Nanobody recognition of an eL8/eL30/eS12/Gadd45 domain protein

The target is the ribosomal protein eL8/eL30/eS12/Gadd45 domain-containing protein of Halolactibacillus alkaliphilus.

Target sequence: MSNEQKILNLVGLATRARCAVFGEDQILKTIRNKEAKLVLLASDIGANTGKTLTDKSIYYGIPCRTFVEEAQLSQAVGKSRRVAVAITDAGFAKKMLSLLD

Starting nanobody, numbered sequentially along its chain: QVQLQESGGGVVGPGGSLRLACAFSGRTFSTFDMAWFRQTPGEERDFVAAIFYGDSLTSYGDFVEGRFTITRDNAKNTVNLQMNFLKPEDTADYYCAAFDVTAPGGGYKYWGQGTQVTVSS

Predicted structure:
């Protein structure tokens, strides 16, 4: 089992736990108010959106990582067109970071 | 086949404590993330707490506010939820859930039958 798949499973669990936020505008809000504890980007995220989320995460000191493609992220949460997610719970975020790093 | 059995529910006064237990059987417990959810009639299940495989990191729903503690014992294949300073709004059916972290495609999800917690004045 790859670490990418383990992280995808955790994103699914975080979503059910209401500890995951989707959508560029909503993710930006969680970054600005420091509710975001980790921002995950799909590897095929559009350049403008990816830069915006990366730059804001850096500015506010939020860990930001790229990992899987949009299709895999969307499948993990039972949705479509999900190119990014903010994890708003420290426990979920710490576990995901331990698998990323 | 994974099976989950909750126990420890009951009736308690406000400010009281209860300790829920979840017995896991049928597969290798140490490769599962474990969680508690709760449900009141007419509502969707709410996340209470999770404890992750391996390093035993934990996560809690916002309403917990430091009052509950989730633990796991991999030798006994059990997960516990210590609930302190209980409030009437904690009244719900509490469900144990298990998520196989090794399964491709998002893993299997297993649920127990629930144990009722009632906090009455």
């Amino acid at each position: 089992m790859s670490n990418e798949q383990k992280i995808l499973n955790l994103v699914g669990l975080a979503t059910r736990a209401r500890c995951a936020v989707f959508g560029e505008d909503q993710i930006l809000k969680t970054i600005r108010n420091k509710e975001a504890k980790l921002v995950l980007l799909a590897s095929d995220i559009g350049a403008n959106t990816g830069k915006t989320l990366t730059d804001k995460s850096i500015y506010y000191g939020i860990p930001c990582r790229t990992f899987v493609e949009e299709a895999q992220l969307s499948q993990a949460v039972g949705k479509s067109r999900r190119v990014a997610v903010a994890i708003t719970d420290a426990g979920f975020a710490k576990k995901m970071l331990s698998l990323l790093d | 086949q994974v099976q989950l059995q909750e126990s420890g529910g009951g009736v308690v006064g406000p400010g009281g404590s209860l300790r829920l237990a979840c017995a896991f059987s049928g597969r290798t417990f140490s490769t599962f993330d474990m969680a508690w959810f709760r449900q009141t009639p007419g509502e969707e299940r709410d996340f209470v707490a999770a404890i992750f495989y391996g390093d035993s990191l934990t996560s809690y729903g916002d309403f917990v506010e430091g009052r509950f503690t989730i633990t796991r014992d991999n030798a006994k294949n059990t997960v516990n939820l210590q609930m302190n300073f209980l409030k009437p709004e904690d009244t719900a059916d509490y469900y144990c859930a298990a998520f196989d972290v090794t399964a491709p495609g998002g893993g299997y999800k297993y649920w127990g039958q629930g144990t009722q917690v009632t906090v009455s004045s």

All structures and binding outcomes here are computed predictions, with no measured affinities behind them.

1. The first step is Phe52→Met in the binder's CDR2, where the ring rests against target Leu10, Gly91, Phe92 and Lys95. The edit is predicted to destabilize the complex greatly relative to the starting design, our baseline. No reliable binding pose emerges. A flexible methionine probably cannot replace the broad, flat nonpolar surface.

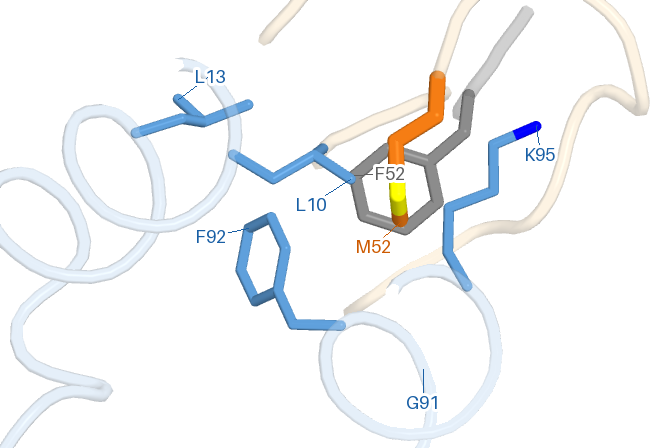
Phe52→Met near Leu10, Gly91, Phe92 and Lys95, with the old side chain gray, the new one orange and target residues blue. In every panel, a dashed line is a polar contact in that particular model; the description keeps to bonds found in a majority of the models.

2. Ser59→Gln alters a CDR2 residue that hydrogen-bonds to target Asp89 and touches target Phe92. A weaker binder is expected, and its placement is uncertain. Glutamine can also donate hydrogen bonds, but may be too long for this spot.

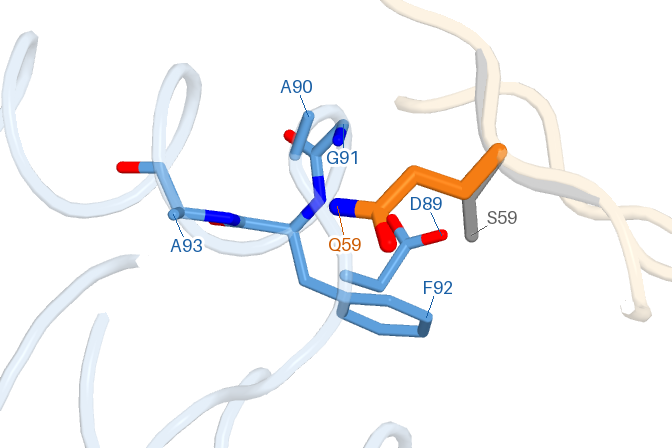
Ser59→Gln, overlaid on the baseline pose, near target Asp89, Gly91 and Phe92.

3. In CDR3, Val101→Glu changes a residue whose backbone hydrogen-bonds to target Asn9. The variant is expected to be a much weaker binder, with no dependable pose. Although glutamate has the same backbone groups, its length or charge may unsettle the loop.

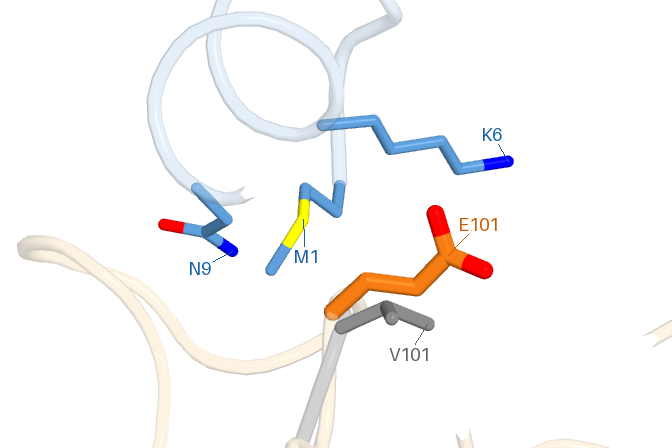
Val101→Glu near target Met1, Lys6 and Asn9.

4. Val101→Thr revisits that backbone partner of target Asn9. Predicted stability is about the same, and valine stays. The hydrogen bond survives, while binder Tyr53, Ser59 and Phe99 add contacts with target Lys6, Gly91 and Arg16, respectively. Threonine shares valine's compact, branched shape, which may be what the loop needs.

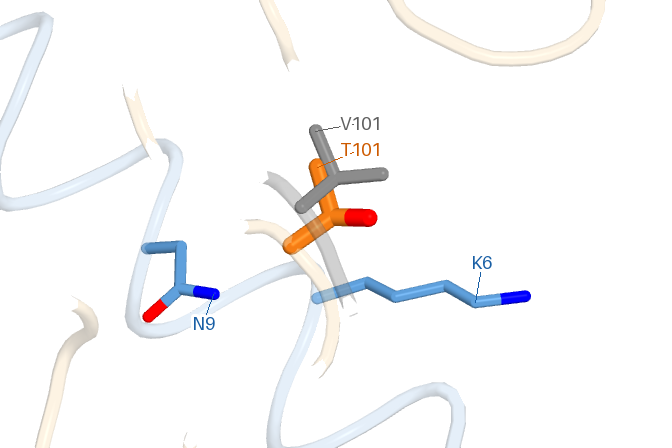
Val101→Thr beside target Lys6 and Asn9.

5. Phe52→Trp enlarges the ring lying against target Leu10, Gly91, Phe92 and Lys95. Marked destabilization is predicted, and the binder cannot be placed with confidence. Aromatic character alone seems insufficient; the indole may be too bulky.

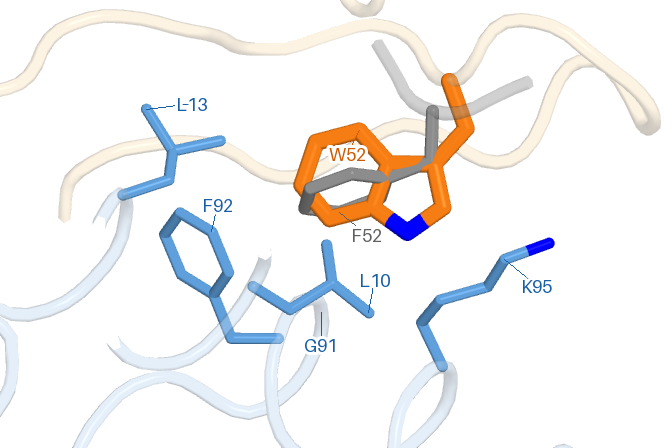
Phe52→Trp among target Leu10, Leu13, Gly91, Phe92 and Lys95.

6. Ser59→Asp replaces the hydroxyl that bonds to target Asp89, beside target Phe92. This is expected to be a far weaker binder, and no convincing pose results. Aspartate is larger than serine, normally cannot donate the hydrogen bond, and would probably repel Asp89.

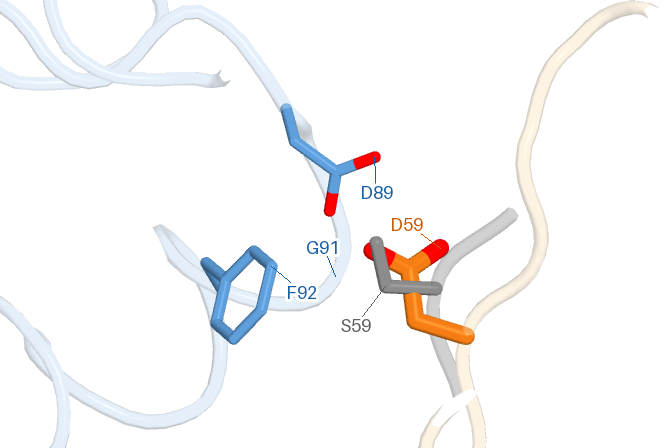
Ser59→Asp near target Asp89, Gly91 and Phe92.

7. Tyr53→Met edits a CDR2 residue that lies against target Lys95 and hydrogen-bonds to it through the backbone. The edit is predicted to destabilize the complex severely, leaving the pose unresolved. Since methionine could offer the same backbone bond, the tyrosine side chain probably matters, perhaps by supporting the lysine or shaping the loop.

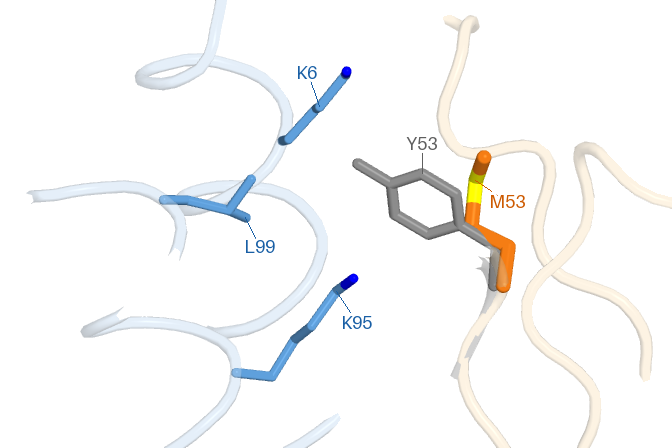
Tyr53→Met near target Lys6, Lys95 and Leu99.

8. Leu57→Phe, also in CDR2, replaces a side chain nestled against target Lys94 and Lys95. A much weaker binder is expected, with no trustworthy pose. Lysine's hydrocarbon stem makes a good partner for leucine, but there may be too little room for a rigid ring.

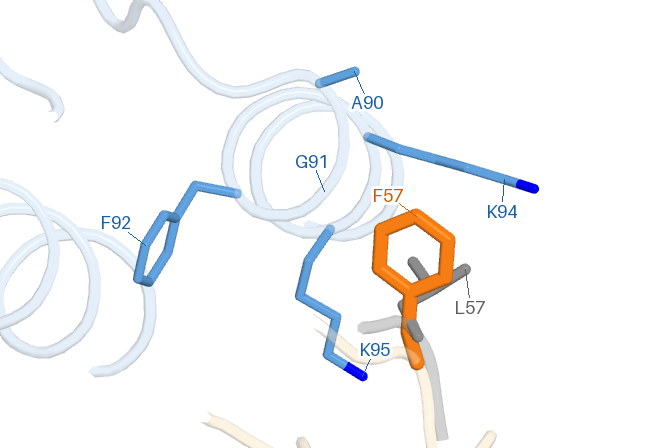
Leu57→Phe near target Gly91, Lys94 and Lys95.

9. Phe52→Tyr adds a hydroxyl to the ring that meets target Leu10, Gly91, Phe92 and Lys95. It is predicted to destabilize the complex sharply, again without a reliable pose. Together with methionine and tryptophan, this suggests a closely fitted nonpolar site that suits phenylalanine's exact shape.

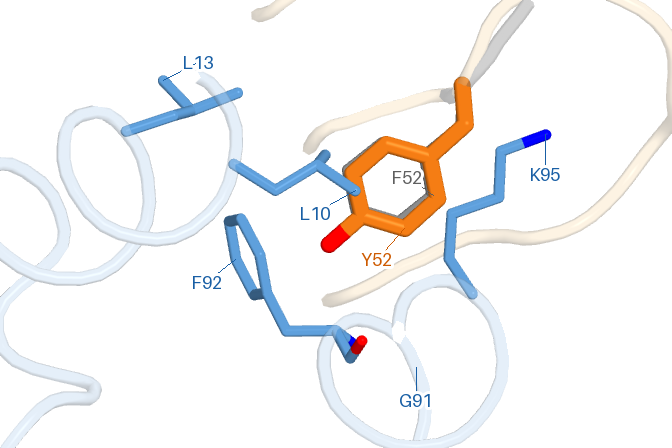
Phe52→Tyr, overlaid on the baseline pose, among target Leu10, Gly91, Phe92 and Lys95.

10. Phe99→His places a more polar ring in CDR3, where phenylalanine touches target Leu13. Little change in stability is predicted, so the baseline stands. Histidine keeps Leu13 and reaches target Asn9. Binder Val101 and Gly106 lose their backbone bonds to Asn9, but Gly106 bonds to the Leu13 backbone and binder Tyr108 leans on Leu13. Binder Lys109 also loses its close approach to the like-charged target Arg16. These gains and losses may cancel.

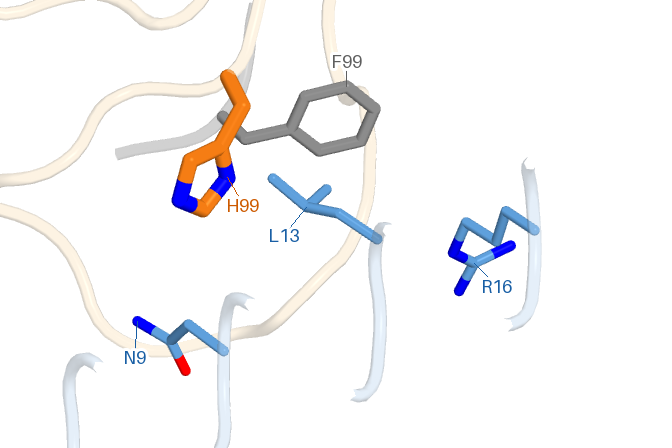
Phe99→His near target Asn9, Leu13 and Arg16.

11. Gly107→Tyr adds a large side chain to a CDR3 position that only grazes target Asn9. The result is expected to be a weaker binder and is set aside. Yet tyrosine contacts target Gly12 and Val77 and hydrogen-bonds to the backbone of target Gly78, while binder Glu44 gains a salt bridge with target Arg18. These contacts do not explain the loss; the loop may need glycine's conformational freedom.

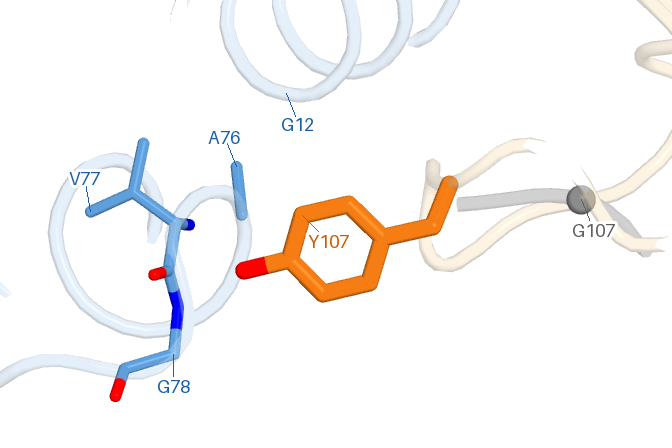
Gly107→Tyr near target Gly12, Ala76, Val77 and Gly78, with the old binder overlaid on the new pose.

12. Lys109→Glu reverses the charge of a CDR3 residue lying against target Arg16, which is also positive. The edit is predicted to stabilize the complex and enters the baseline. Glutamate keeps the contact and forms a salt bridge, probably turning repulsion into attraction. Elsewhere, binder Phe37 meets target Ala17, binder Glu44 pairs with target Arg18, and binder Tyr53 touches target Lys6.

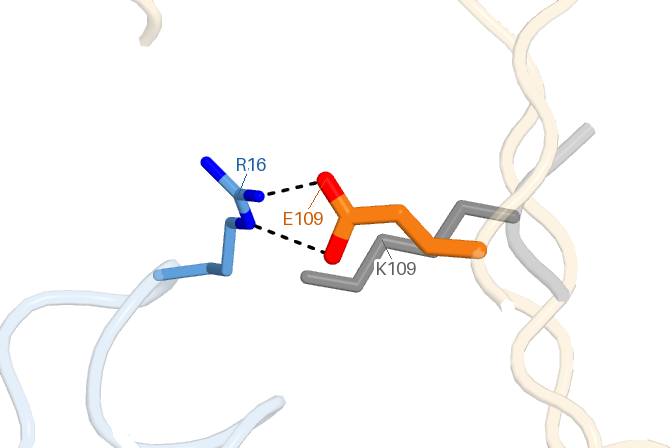
Lys109→Glu beside target Arg16.

13. Thr31→Asn changes a CDR1 residue with no persistent target contact. The variant is expected to bind about as well as the baseline and is not retained. Asparagine likewise makes no lasting contact, which probably explains the tolerance, although binder Thr102 loses touch with target Met1.

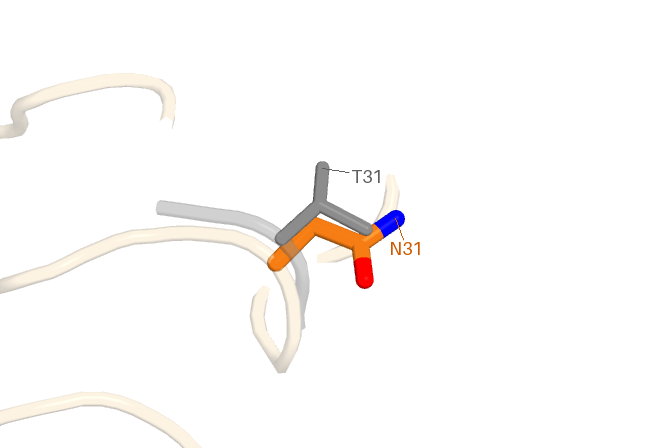
Thr31→Asn, with no target residue close enough to draw.

14. Asp55→Ile removes a CDR2 carboxylate that rests against target Lys95 and forms a salt bridge with it. A large destabilization is predicted. Isoleucine still touches the lysine but cannot pair with its charge, the likely cause. Binder Phe47 gains contact with target Cys19, but binder Glu44 and Arg45 lose their bonds to target Arg18, and binder Tyr53 loses a hydrogen bond to target Lys6.

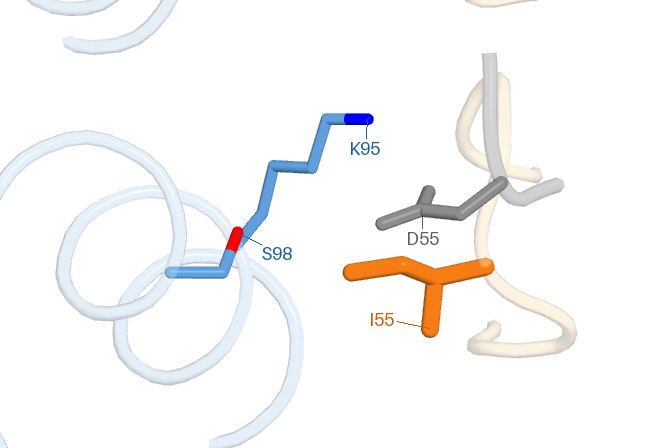
Asp55→Ile near target Lys95 and Ser98.

15. Ser59→Tyr enlarges the residue that bonds to target Asp89 and now touches target Gly91 and Phe92. A far weaker binder is expected. The pose shifts, bringing tyrosine against target Lys6, Asn9 and Leu10, with a hydrogen bond to Asn9. Binder Phe37, Phe52 and Tyr53 lose interactions with target Leu13, Lys95 and Lys6, respectively. All the replacements tried here are larger than serine, suggesting that space is tight.

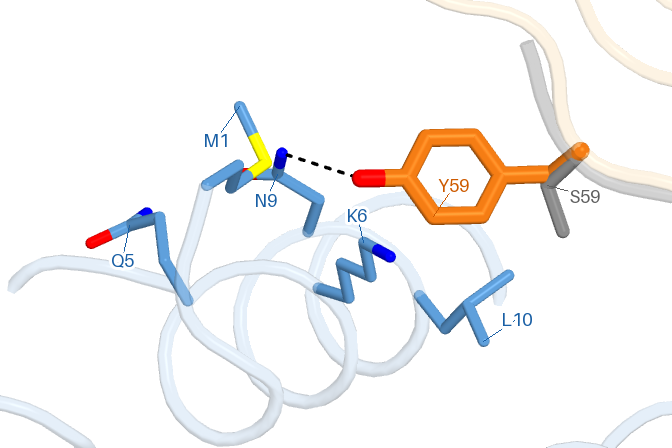
Ser59→Tyr near target Lys6, Asn9 and Leu10, with the old binder overlaid on the new pose.

16. Leu57→Val shortens the side chain against target Lys94 and Lys95. Predicted stability is essentially unchanged, and leucine remains. Valine keeps Lys94 and trades Lys95 for target Gly91, while the backbone of binder Gly105 bonds to target Gln5. This site seems to accept a smaller aliphatic group more readily than a ring.

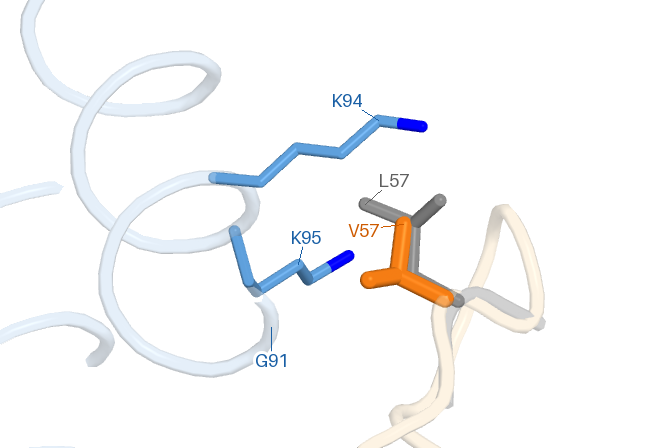
Leu57→Val near target Gly91, Lys94 and Lys95.

17. Glu109→Arg replaces the salt-bridge partner of target Arg16. The edit is predicted to destabilize the complex, so glutamate stays. Arginine still touches Arg16 but brings like charges together, and binder Arg45 loses its backbone bond to target Arg18. With both lysine and arginine trailing glutamate, charge is the likely explanation.

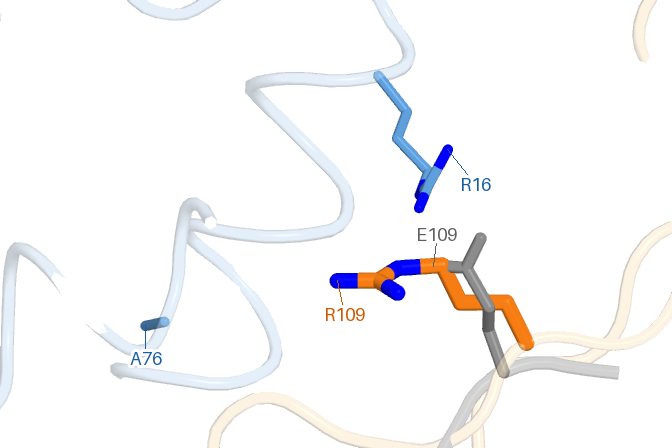
Glu109→Arg near target Arg16 and Ala76.

18. Pro104→Thr alters a CDR3 residue that has no sustained target contact. The variant is expected to be a stronger binder and becomes the baseline. Threonine only brushes target Gln5, too little to explain the gain. Removing proline's ring may let the neighboring backbone settle more comfortably against the target.

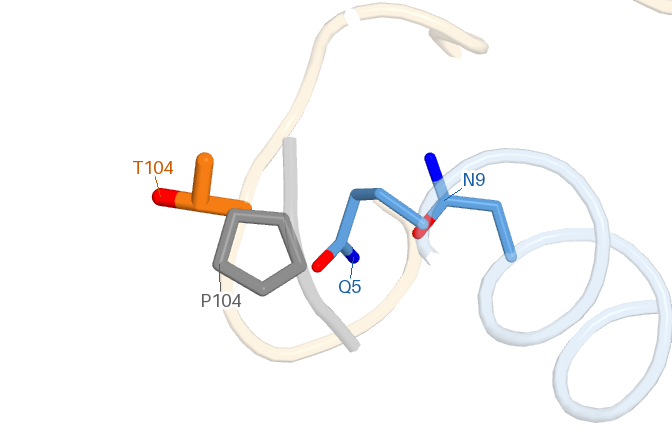
Pro104→Thr near target Gln5 and Asn9.

The best design carries Lys109→Glu and Pro104→Thr. It is expected to be a much stronger binder than the starting nanobody, although its interface is modelled with only moderate confidence.

Final sequence: QVQLQESGGGVVGPGGSLRLACAFSGRTFSTFDMAWFRQTPGEERDFVAAIFYGDSLTSYGDFVEGRFTITRDNAKNTVNLQMNFLKPEDTADYYCAAFDVTATGGGYEYWGQGTQVTVSS

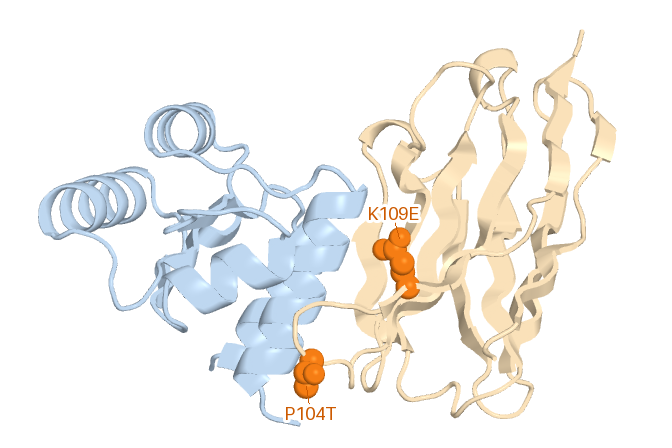
The final complex, with the target pale blue, the binder pale orange, and the side chains from Pro104→Thr and Lys109→Glu as orange spheres.

The predictions favor a closely fitted CDR2: phenylalanine at binder position 52 against target Leu10, Gly91, Phe92 and Lys95, tyrosine at 53 beside target Lys6 and Lys95, leucine or valine at 57 against target Lys94, and a small serine at 59 bonding to target Asp89. They also favor acidic partners for the target's positive charges, with Asp55 facing Lys95 and Glu109 facing Arg16. In the framework, binder Glu44 and Asp46 pair with target Arg18, and binder Phe37 and Phe47 cover target Ala17, though none of these was varied.

In CDR3, the predictions favor phenylalanine or histidine at 99 against target Leu13, valine or threonine at 101, threonine over proline at 104, and glycine over tyrosine at 107. This loop meets target Gln5 and Asn9 through backbone hydrogen bonds. The predicted liabilities are positive charge facing Arg16, loss of the acid at 55, glutamate at 101, methionine at 52 or 53, and added bulk at 52, 57 or 59.